# Side-chain swaps in a minibinder against Trypanosoma EbsC

The target is the EbsC protein from Trypanosoma.

Target sequence: MDKVKRYLLNCGADYIVPQICEFSASCATSELAAQQLSCIPAMIAKSLSFTLAKKEGRDPIPIIILASGDTKVSNDKYRSKFGCRPVMIRREDVEDVVGFAPGGVCPFGVNENVRVYLDVSLRRFETVHVAAGAANSTAPMSIGELERFSGFVEWIDVCDGWSEQEASDGAAAPSSS

Starting binder sequence: QSEPILFFIRLLMIEIFELEARLEEIEANPDRDAADRREIASLREELARLMALLMRYMRMYLAANSRESGKNHGQ

Folding the sequences together gives this model.
């Protein structure tokens, strides 16, 4: 049993394991097909791995940020949140530091010292598709399932491109924790 | 047959996003060295290949669905 399936079983998310599969979909009309194609980028979650800057006397802290695929990390927002610029993890170190090889990073079963954050860009959708520990595989998860099973520290707002709908009145404040 | 084509499109997009996430991680670092620039070049080369393949599959998917829509498509 692979590491992701074991993690999900251990945290009571065993009903998700049968849903980890290669995509298979049917489409009845060309209009529906075009809609499916246009929606895919935003509904795929991507995992970005960074190291928080080393503080005196402490080891650097590896993090994962899960965000919508159609967004990009904003250096300004990231610095405001974490007090440092994003620091990449070298390609040869990713697997040892995070627990997953490049191209298969996901929050489920990361190494103990890795902090997981969820970007608010994901809240636009009831369900997102998250990498399931291997290239060519994803798992559908609701936002509630992400909150329960990702091991996340908190929701953060460090990406641009997700707020295409501007708040008209009274909705601009930072949302939940 | 549009269903197998859509399946490959989704797989390609997942892989594309994984490579784009890695590019984003590297490009967030302003102090990139020569090894970082080589990794960027390698990622961009692979992305170009995957994007070309994606565009080909997208055209196939839309064409297949036009033929299915124009017939008694059965569902």
């Amino acid at each position: 049993m692979d590491k992701v399936k074991r993690y999900l079983l251990n945290c009571g998310a065993d009903y998700i394991v049968p849903q980890i599969c290669e995509f298979s979909a049917s489409c009845a009309t060309s209009e529906l097909a075009a809609q499916q194609l246009s929606c895919i980028p935003a509904m795929i979650a991507k995992s970005l791995s960074f190291t928080l800057a080393k503080k005196e006397g402490r080891d650097p802290i590896p993090i994962i940020i899960l965000a919508s695929g159609d967004t990009k990390v904003s250096n300004d927002k990231y610095r405001s949140k974490f007090g440092c610029r994003p620091v990449m993890i070298r390609r040869e170190d990713v697997e040892d530091v995070v627990g997953f090889a490049p191209g298969g990073v996901c929050p489920f079963g990361v190494n103990e010292n890795v902090r997981v954050y969820l970007d608010v860009s994901l809240r636009r959708f009831e369900t997102v598709h998250v990498a399931a520990g291997a290239a060519n595989s994803t798992a559908p998860m609701s936002i509630g399932e992400l909150e329960r099973f990702s091991g996340f520290v908190e929701w953060i707002d460090v990406c641009d491109g997700w707020s295409e709908q501007e708040a008209s009145d009274g909705a601009a404040a930072p949302s939940s924790s | 047959q549009s269903e197998p084509i859509l399946f490959f499109i989704r797989l390609l997009m997942i892989e594309i996003f994984e490579l784009e996430a890695r590019l984003e991680e590297i490009e967030a670092n302003p102090d990139r060295d020569a090894a970082d620039r080589r990794e960027i070049a390698s990622l961009r080369e692979e992305l170009a290949r995957l994007m070309a393949l994606l565009m080909r599959y997208m055209r196939m998917y839309l064409a297949a669905n036009s033929r299915e829509s124009g017939k008694n498509h059965g569902q």

All structures and binding outcomes described here come from computation, and none has been measured in an experiment.

## 1. E18->G/E24->K

With E18->G/E24->K in the binder's first helix, predicted affinity falls sharply. In the starting design, binder E18 rests against target G103, while binder E24 forms a salt bridge with target K46, contacts L48 and K72, and hydrogen bonds to the V73 backbone. The variant cannot be placed reliably. The target's lysines may repel the new lysine, and glycine may loosen the helix, but the effects cannot be separated. The starting sequence remains the working design.

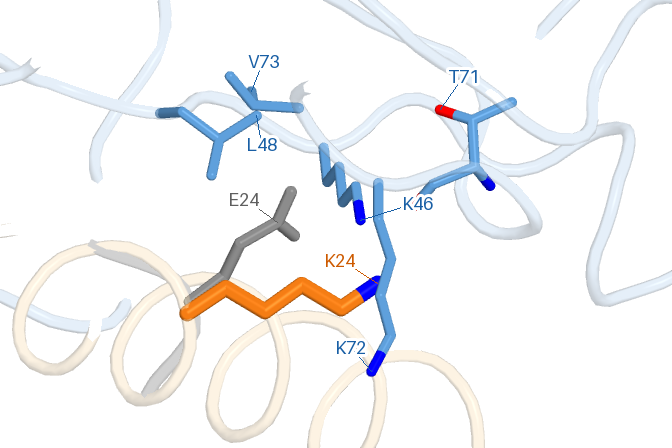
E24->K overlaid on the earlier pose, with the old side chain gray, the new one orange, and target K46, L48, K72 and V73 blue. Only one of the repeated predictions is pictured each time, with dashes for its possible hydrogen bonds; the discussion ignores those that don't recur across predictions.

## 2. E24->Y

The single swap E24->Y is expected to reduce affinity and is not kept. No dependable binding mode emerges, so the tyrosine's contacts are unknown. A neutral ring cannot reproduce the salt bridge to target K46, which suggests that the glutamate's charge matters here.

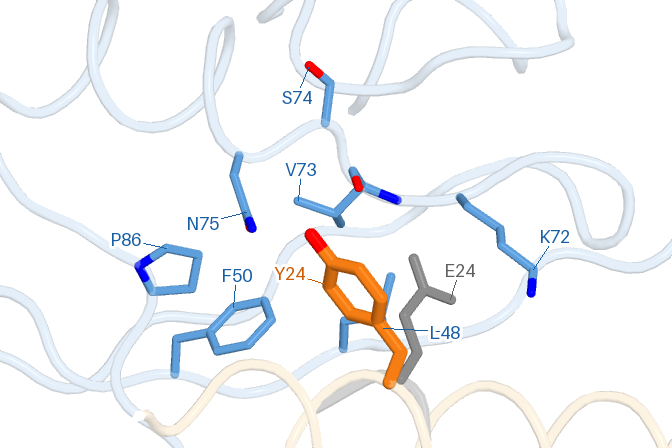
E24->Y overlaid on the earlier pose, near target L48, F50, K72 and V73.

## 3. A21->D

The modelled interaction gets much weaker with A21->D, and alanine stays. Binder A21, on the first helix, lies against target K46 and L48, whereas the variant's position is uncertain. Despite the nearby lysine, aspartate may be too large for this spot, or too costly to strip of water beside a leucine.

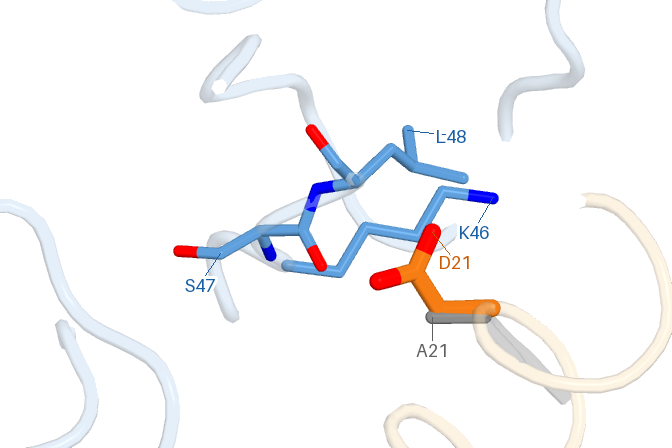
A21->D superimposed on the earlier pose, beside target K46, S47 and L48.

## 4. R22->Q/D36->A

The variant R22->Q/D36->A is far inferior by the score and is dropped. Binder R22, on the first helix, hydrogen bonds to the backbone of target I89, while binder D36, on the second, only grazes target M88. The variant yields no trustworthy complex. Losing the arginine's hydrogen bond is a plausible cause, though this pair does not isolate it.

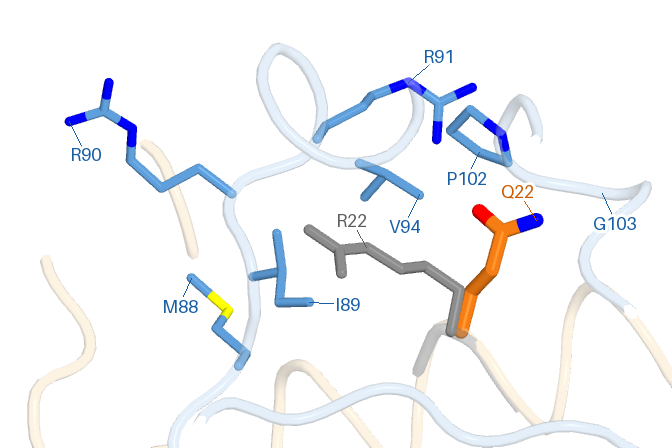
R22->Q laid onto the earlier pose, with target M88, I89, R90 and R91.

## 5. E24->V/I26->V

The predicted effect of E24->V/I26->V is strongly negative, leaving the working design unchanged. Valine cannot replace binder E24 as a charged partner for target K46, and it is shorter than binder I26, which leans on target M88. It is also a modest helix former. Without a reliable placement, none of these explanations can be singled out.

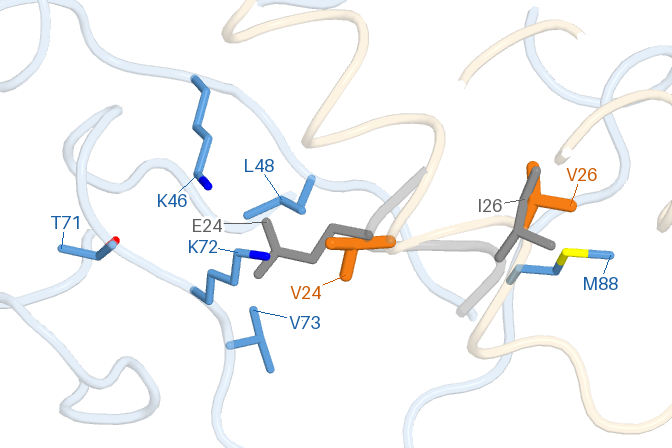
E24->V/I26->V overlaid on the earlier pose, with target K46, L48, K72 and M88.

## 6. E3->Q/E24->K

Predicted affinity falls steeply with E3->Q/E24->K, and neither swap is retained. Binder E3, near the start of the first helix, only brushes target S26, and the variant has no well-defined binding mode. Every variant so far that replaces binder E24 fares worse, which points toward its pairing with target K46, although a cost from E3->Q cannot be excluded.

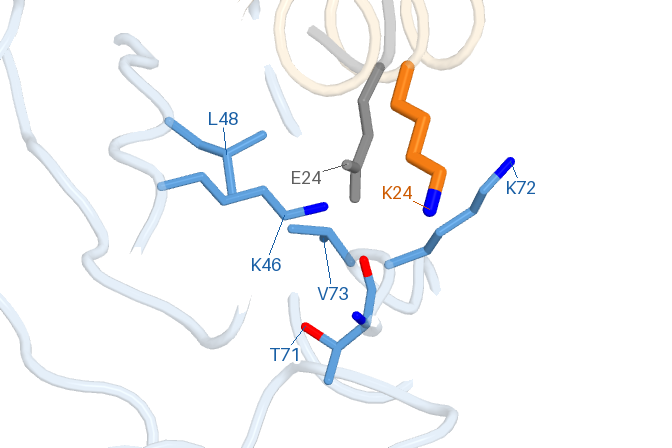
E24->K superimposed on the earlier pose, among target K46, L48, T71, K72 and V73.

## 7. F17->I/N65->R

With F17->I/N65->R, predicted affinity rises, and this variant becomes the working design. On the first helix, binder I17 keeps the phenylalanine's contacts with target P41, I44 and G69 and adds K46. On the second, binder R65 has no consistent partner, whereas N65 touches target A33.

Elsewhere, binder loop residue D33 gains a salt bridge with target R90, while binder E18 and M58 lose their contacts with target G103 and L37, respectively. The compact isoleucine may fit better than a ring, but the gain belongs to the pair.

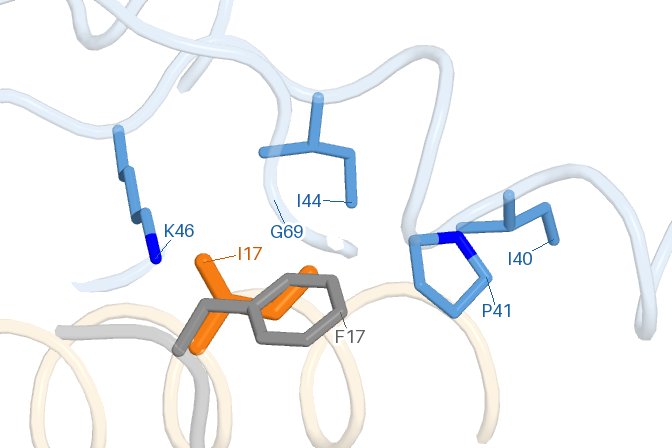
F17->I with target I40, P41, I44, K46 and G69.

## 8. I14->P/Y61->F

The variant I14->P/Y61->F is inferior by the score and is set aside. Binder P14 retains the isoleucine's contact with target T138 and adds I44. Binder F61, on the second helix, meets target A34, whereas Y61 only skims target L37. The binder shifts, regaining its E18 contact with target G103 and losing its D31 salt bridge to target R85. Proline lacks a backbone amide hydrogen, so distortion of the first helix may outweigh the added packing.

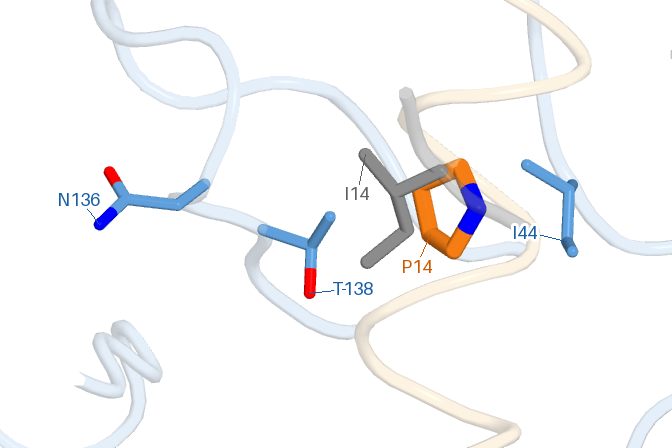
I14->P with target I44, N136 and T138.

## 9. R22->Q

On its own, R22->Q is expected to reduce affinity greatly, so arginine stays. Binder R22 hydrogen bonds to the target I89 backbone and lies against R91 despite their like charges, while the glutamine variant cannot be positioned with confidence. Glutamine may be too short to reach that backbone. This swap could therefore account for the loss in variant 4 without any contribution from D36->A.

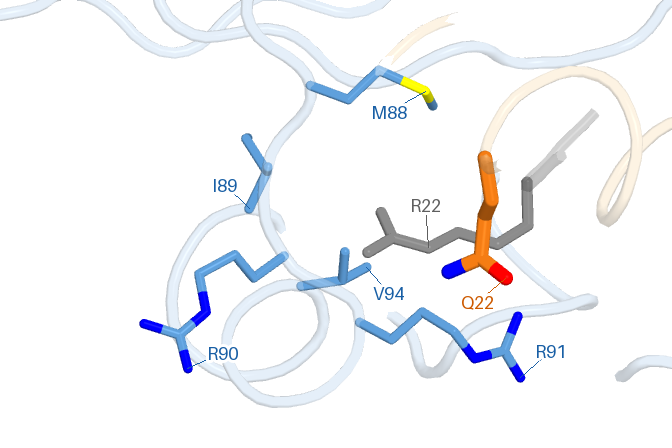
R22->Q beside target M88, I89, R90, R91 and V94.

## 10. R22->I

The swap R22->I makes the modelled interaction much weaker and is discarded. The bound arrangement is again uncertain. An isoleucine side chain cannot hydrogen bond to target I89, and any relief of repulsion from target R91 apparently fails to make up for the arginine's reach and polar tip.

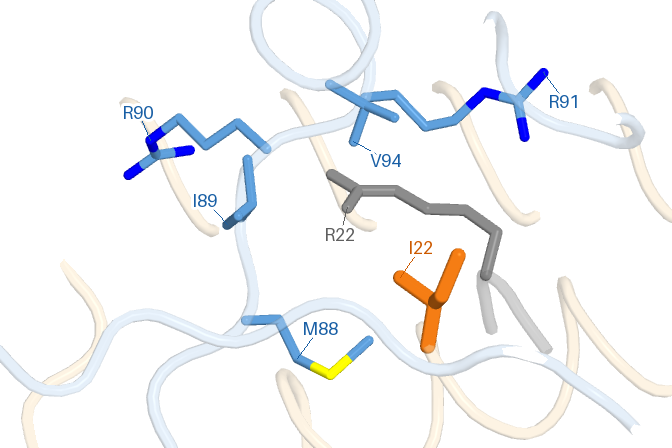
R22->I beside target M88, I89, R90, R91 and V94.

## 11. I14->M

The predicted effect of I14->M is positive, and methionine enters the working design. Where binder I14 contacts only target T138, M14 also reaches target I44, H129, V130 and A131. Its long, flexible side chain probably fills space against the target's strands that the branched isoleucine leaves open. The binder also shifts, bringing its E18, L62 and R65 against target G103, A34 and A33, respectively, and giving up its D31 salt bridge with target R85.

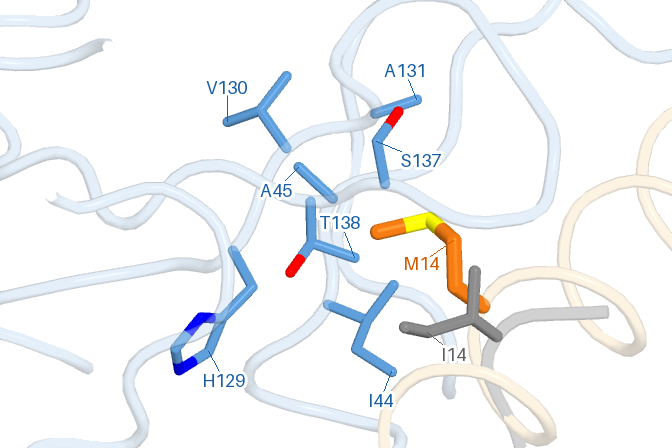
I14->M with target I44, H129, V130, A131 and T138.

## 12. I26->M/R65->L

Predicted affinity falls with I26->M/R65->L, and neither swap carries forward. Binder M26 contacts target M88 just as isoleucine does. Binder L65 keeps the arginine's contact with target A33 but trades C27 for S30, and binder R22 stops packing against target R91. These modest differences do not clearly explain the decline.

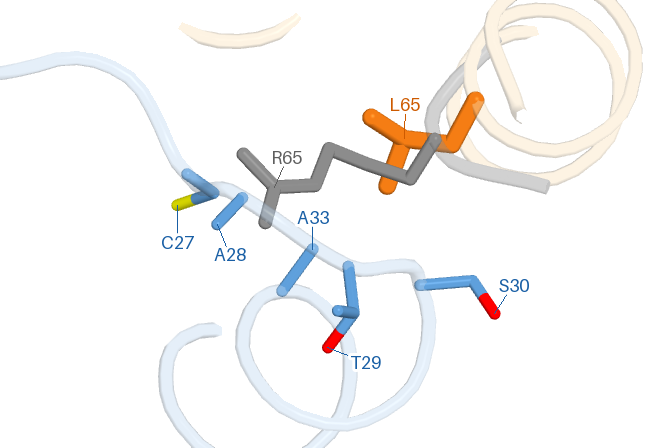
R65->L near target C27, S30 and A33.

## 13. R10->L/A28->V

The variant R10->L/A28->V is superior by the score and becomes the working design. Both swaps lie on the first helix. Binder L10 gives up the arginine's hydrogen bond to the target E22 backbone, keeps H129 and adds F23 and I44. Binder V28 retains the alanine's contact with target P86 and extends to F50.

Binder L11 also gains target T138, while binder R22 loses its packing against target R91. Broader nonpolar contact plausibly explains the gain, though neither swap is tested alone.

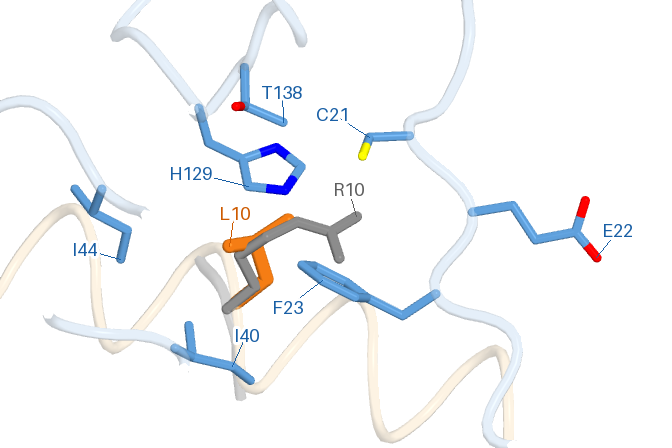
R10->L with target E22, F23, I44 and H129.

## 14. L62->Y

The swap L62->Y is expected to enhance affinity and joins the working design. On the binder's second helix, tyrosine lies against target L37, whereas leucine contacts target A34. Binder E3 gains a hydrogen bond to target T29, and binder L6 meets target T29 and L32. Binder L11, A21 and Y61 lose packing with target T138, K46 and A33, respectively. The benefit may come from the larger ring, from these indirect adjustments, or from both.

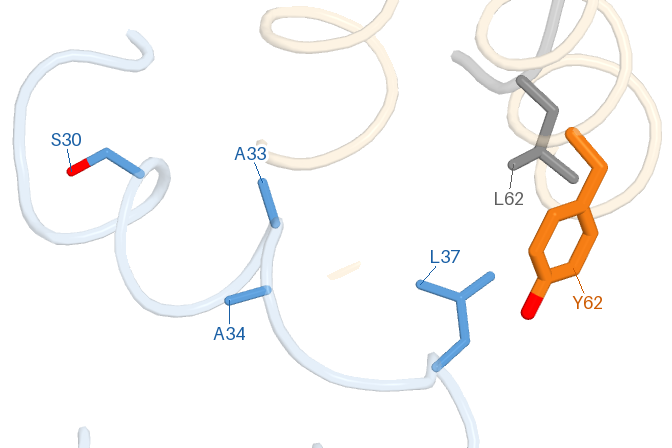
L62->Y near target S30, A33, A34 and L37.

## 15. E18->Q

With E18->Q, predicted affinity is essentially unchanged, and the working design keeps glutamate. Binder E18 makes only glancing contact with target G103 and A131, while Q18 settles against G103. Binder A21 regains target K46, and binder E3 loses target A25. The negative charge at position 18 thus appears dispensable.

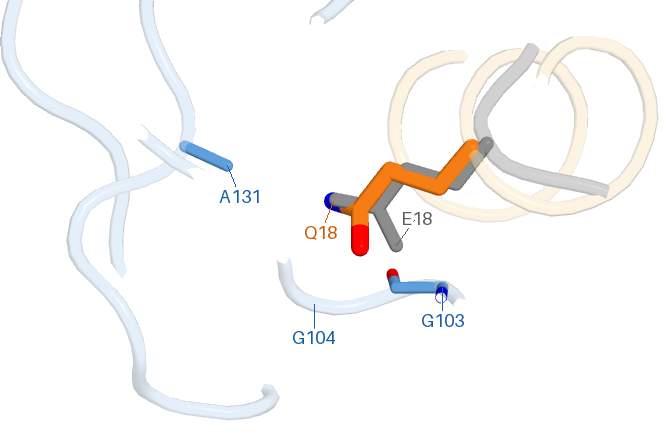
E18->Q with target G103, G104 and A131.

## 16. A21->D/E24->Y

Combining A21->D/E24->Y has a strongly negative predicted effect, and the pair is rejected. Binder D21 replaces the alanine's light contacts with packing against target K46 and L48 and salt bridges to K46 and K72. Binder Y24 keeps target K72 and the V73 backbone hydrogen bond, but loses L48 and the K46 salt bridge.

The binder moves, so that its E18 pairs with target R91 and its L6 and E25 reach target L37 and M88, while contacts from its E3 and L6 to target A25 and T29 disappear. The new salt bridges apparently cannot compensate for the disturbed arrangement.

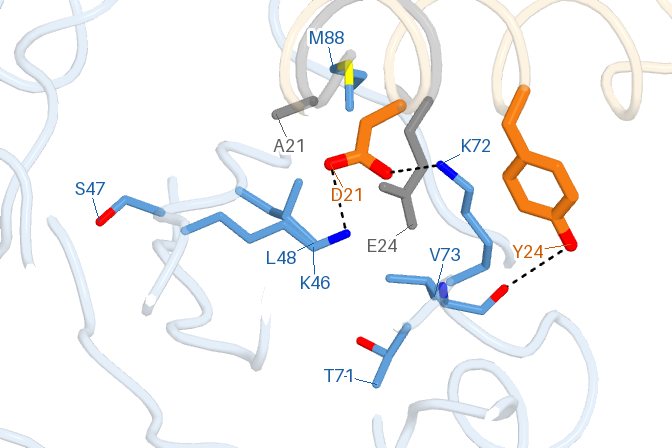
A21->D/E24->Y with target K46, L48, K72 and V73.

## 17. R22->Y

The modelled interaction gets much weaker with R22->Y, so the working design stands. Binder Y22 lies along target M88, R90 and R91 and hydrogen bonds to the backbone of R91 instead of I89. As the binder shifts, its L6, F8 and E25 gain target L37, F23 and M88, respectively, but its N-terminal contacts from E3 and L6 to target A25 and T29 are lost. Together with the glutamine and isoleucine results, this suggests that the arginine's bond to target I89 helps hold the helix in register.

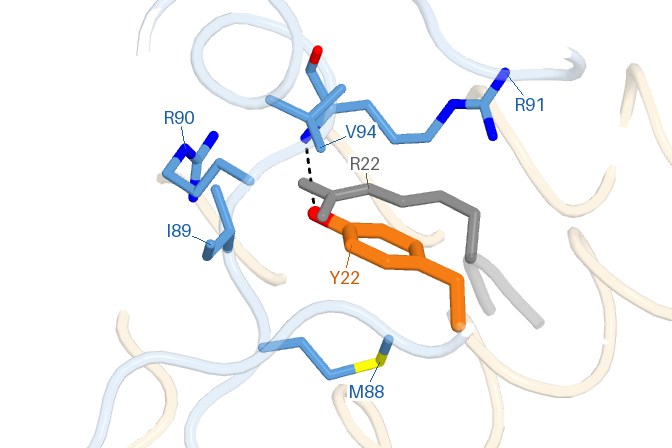
R22->Y beside target M88, I89, R90, R91 and V94.

## The final design and what the predictions favor

The best design overall is variant 14, which carries R10->L/I14->M/F17->I/A28->V/L62->Y/N65->R. It is far superior to the start by the score, and its interface is predicted with confidence.

Final binder sequence: QSEPILFFILLLMMEIIELEARLEEIEVNPDRDAADRREIASLREELARLMALLMRYMRMYYAARSRESGKNHGQ

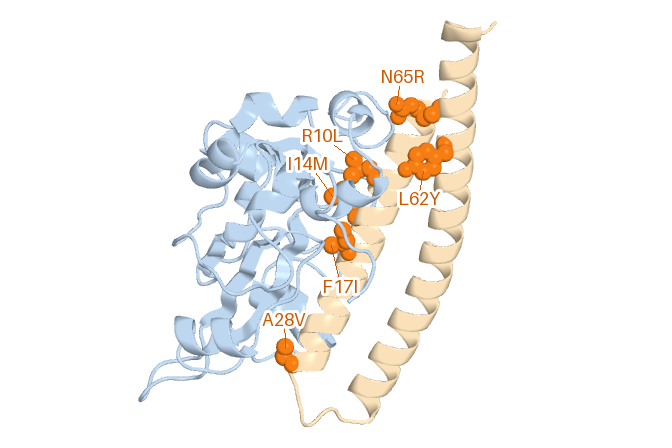
The final complex, with the target pale blue, the binder pale orange, and side chains that differ from the start as orange spheres.

The predictions favor a long first helix that combines nonpolar packing with specific polar anchors. Binder L10, M14 and I17 gather around target I44, with the flexible methionine extending to V130, A131 and T138. Binder V28 covers target F50 and P86, and on the second helix Y62 joins M58 and Y61 against target L37. Of the retained swaps, only I14->M and L62->Y show their predicted benefit in isolation.

The favored anchors are arginine at binder position 22, reaching the target I89 backbone, and glutamate at position 24, paired with target K46. Binder E25 also hydrogen bonds to target S49, though no variant tests it, and binder position 18 accepts glutamate or glutamine. The predictions argue against replacing R22 or E24, putting aspartate in place of the small A21 and, less certainly, introducing proline into the first helix, even when such swaps create new contacts.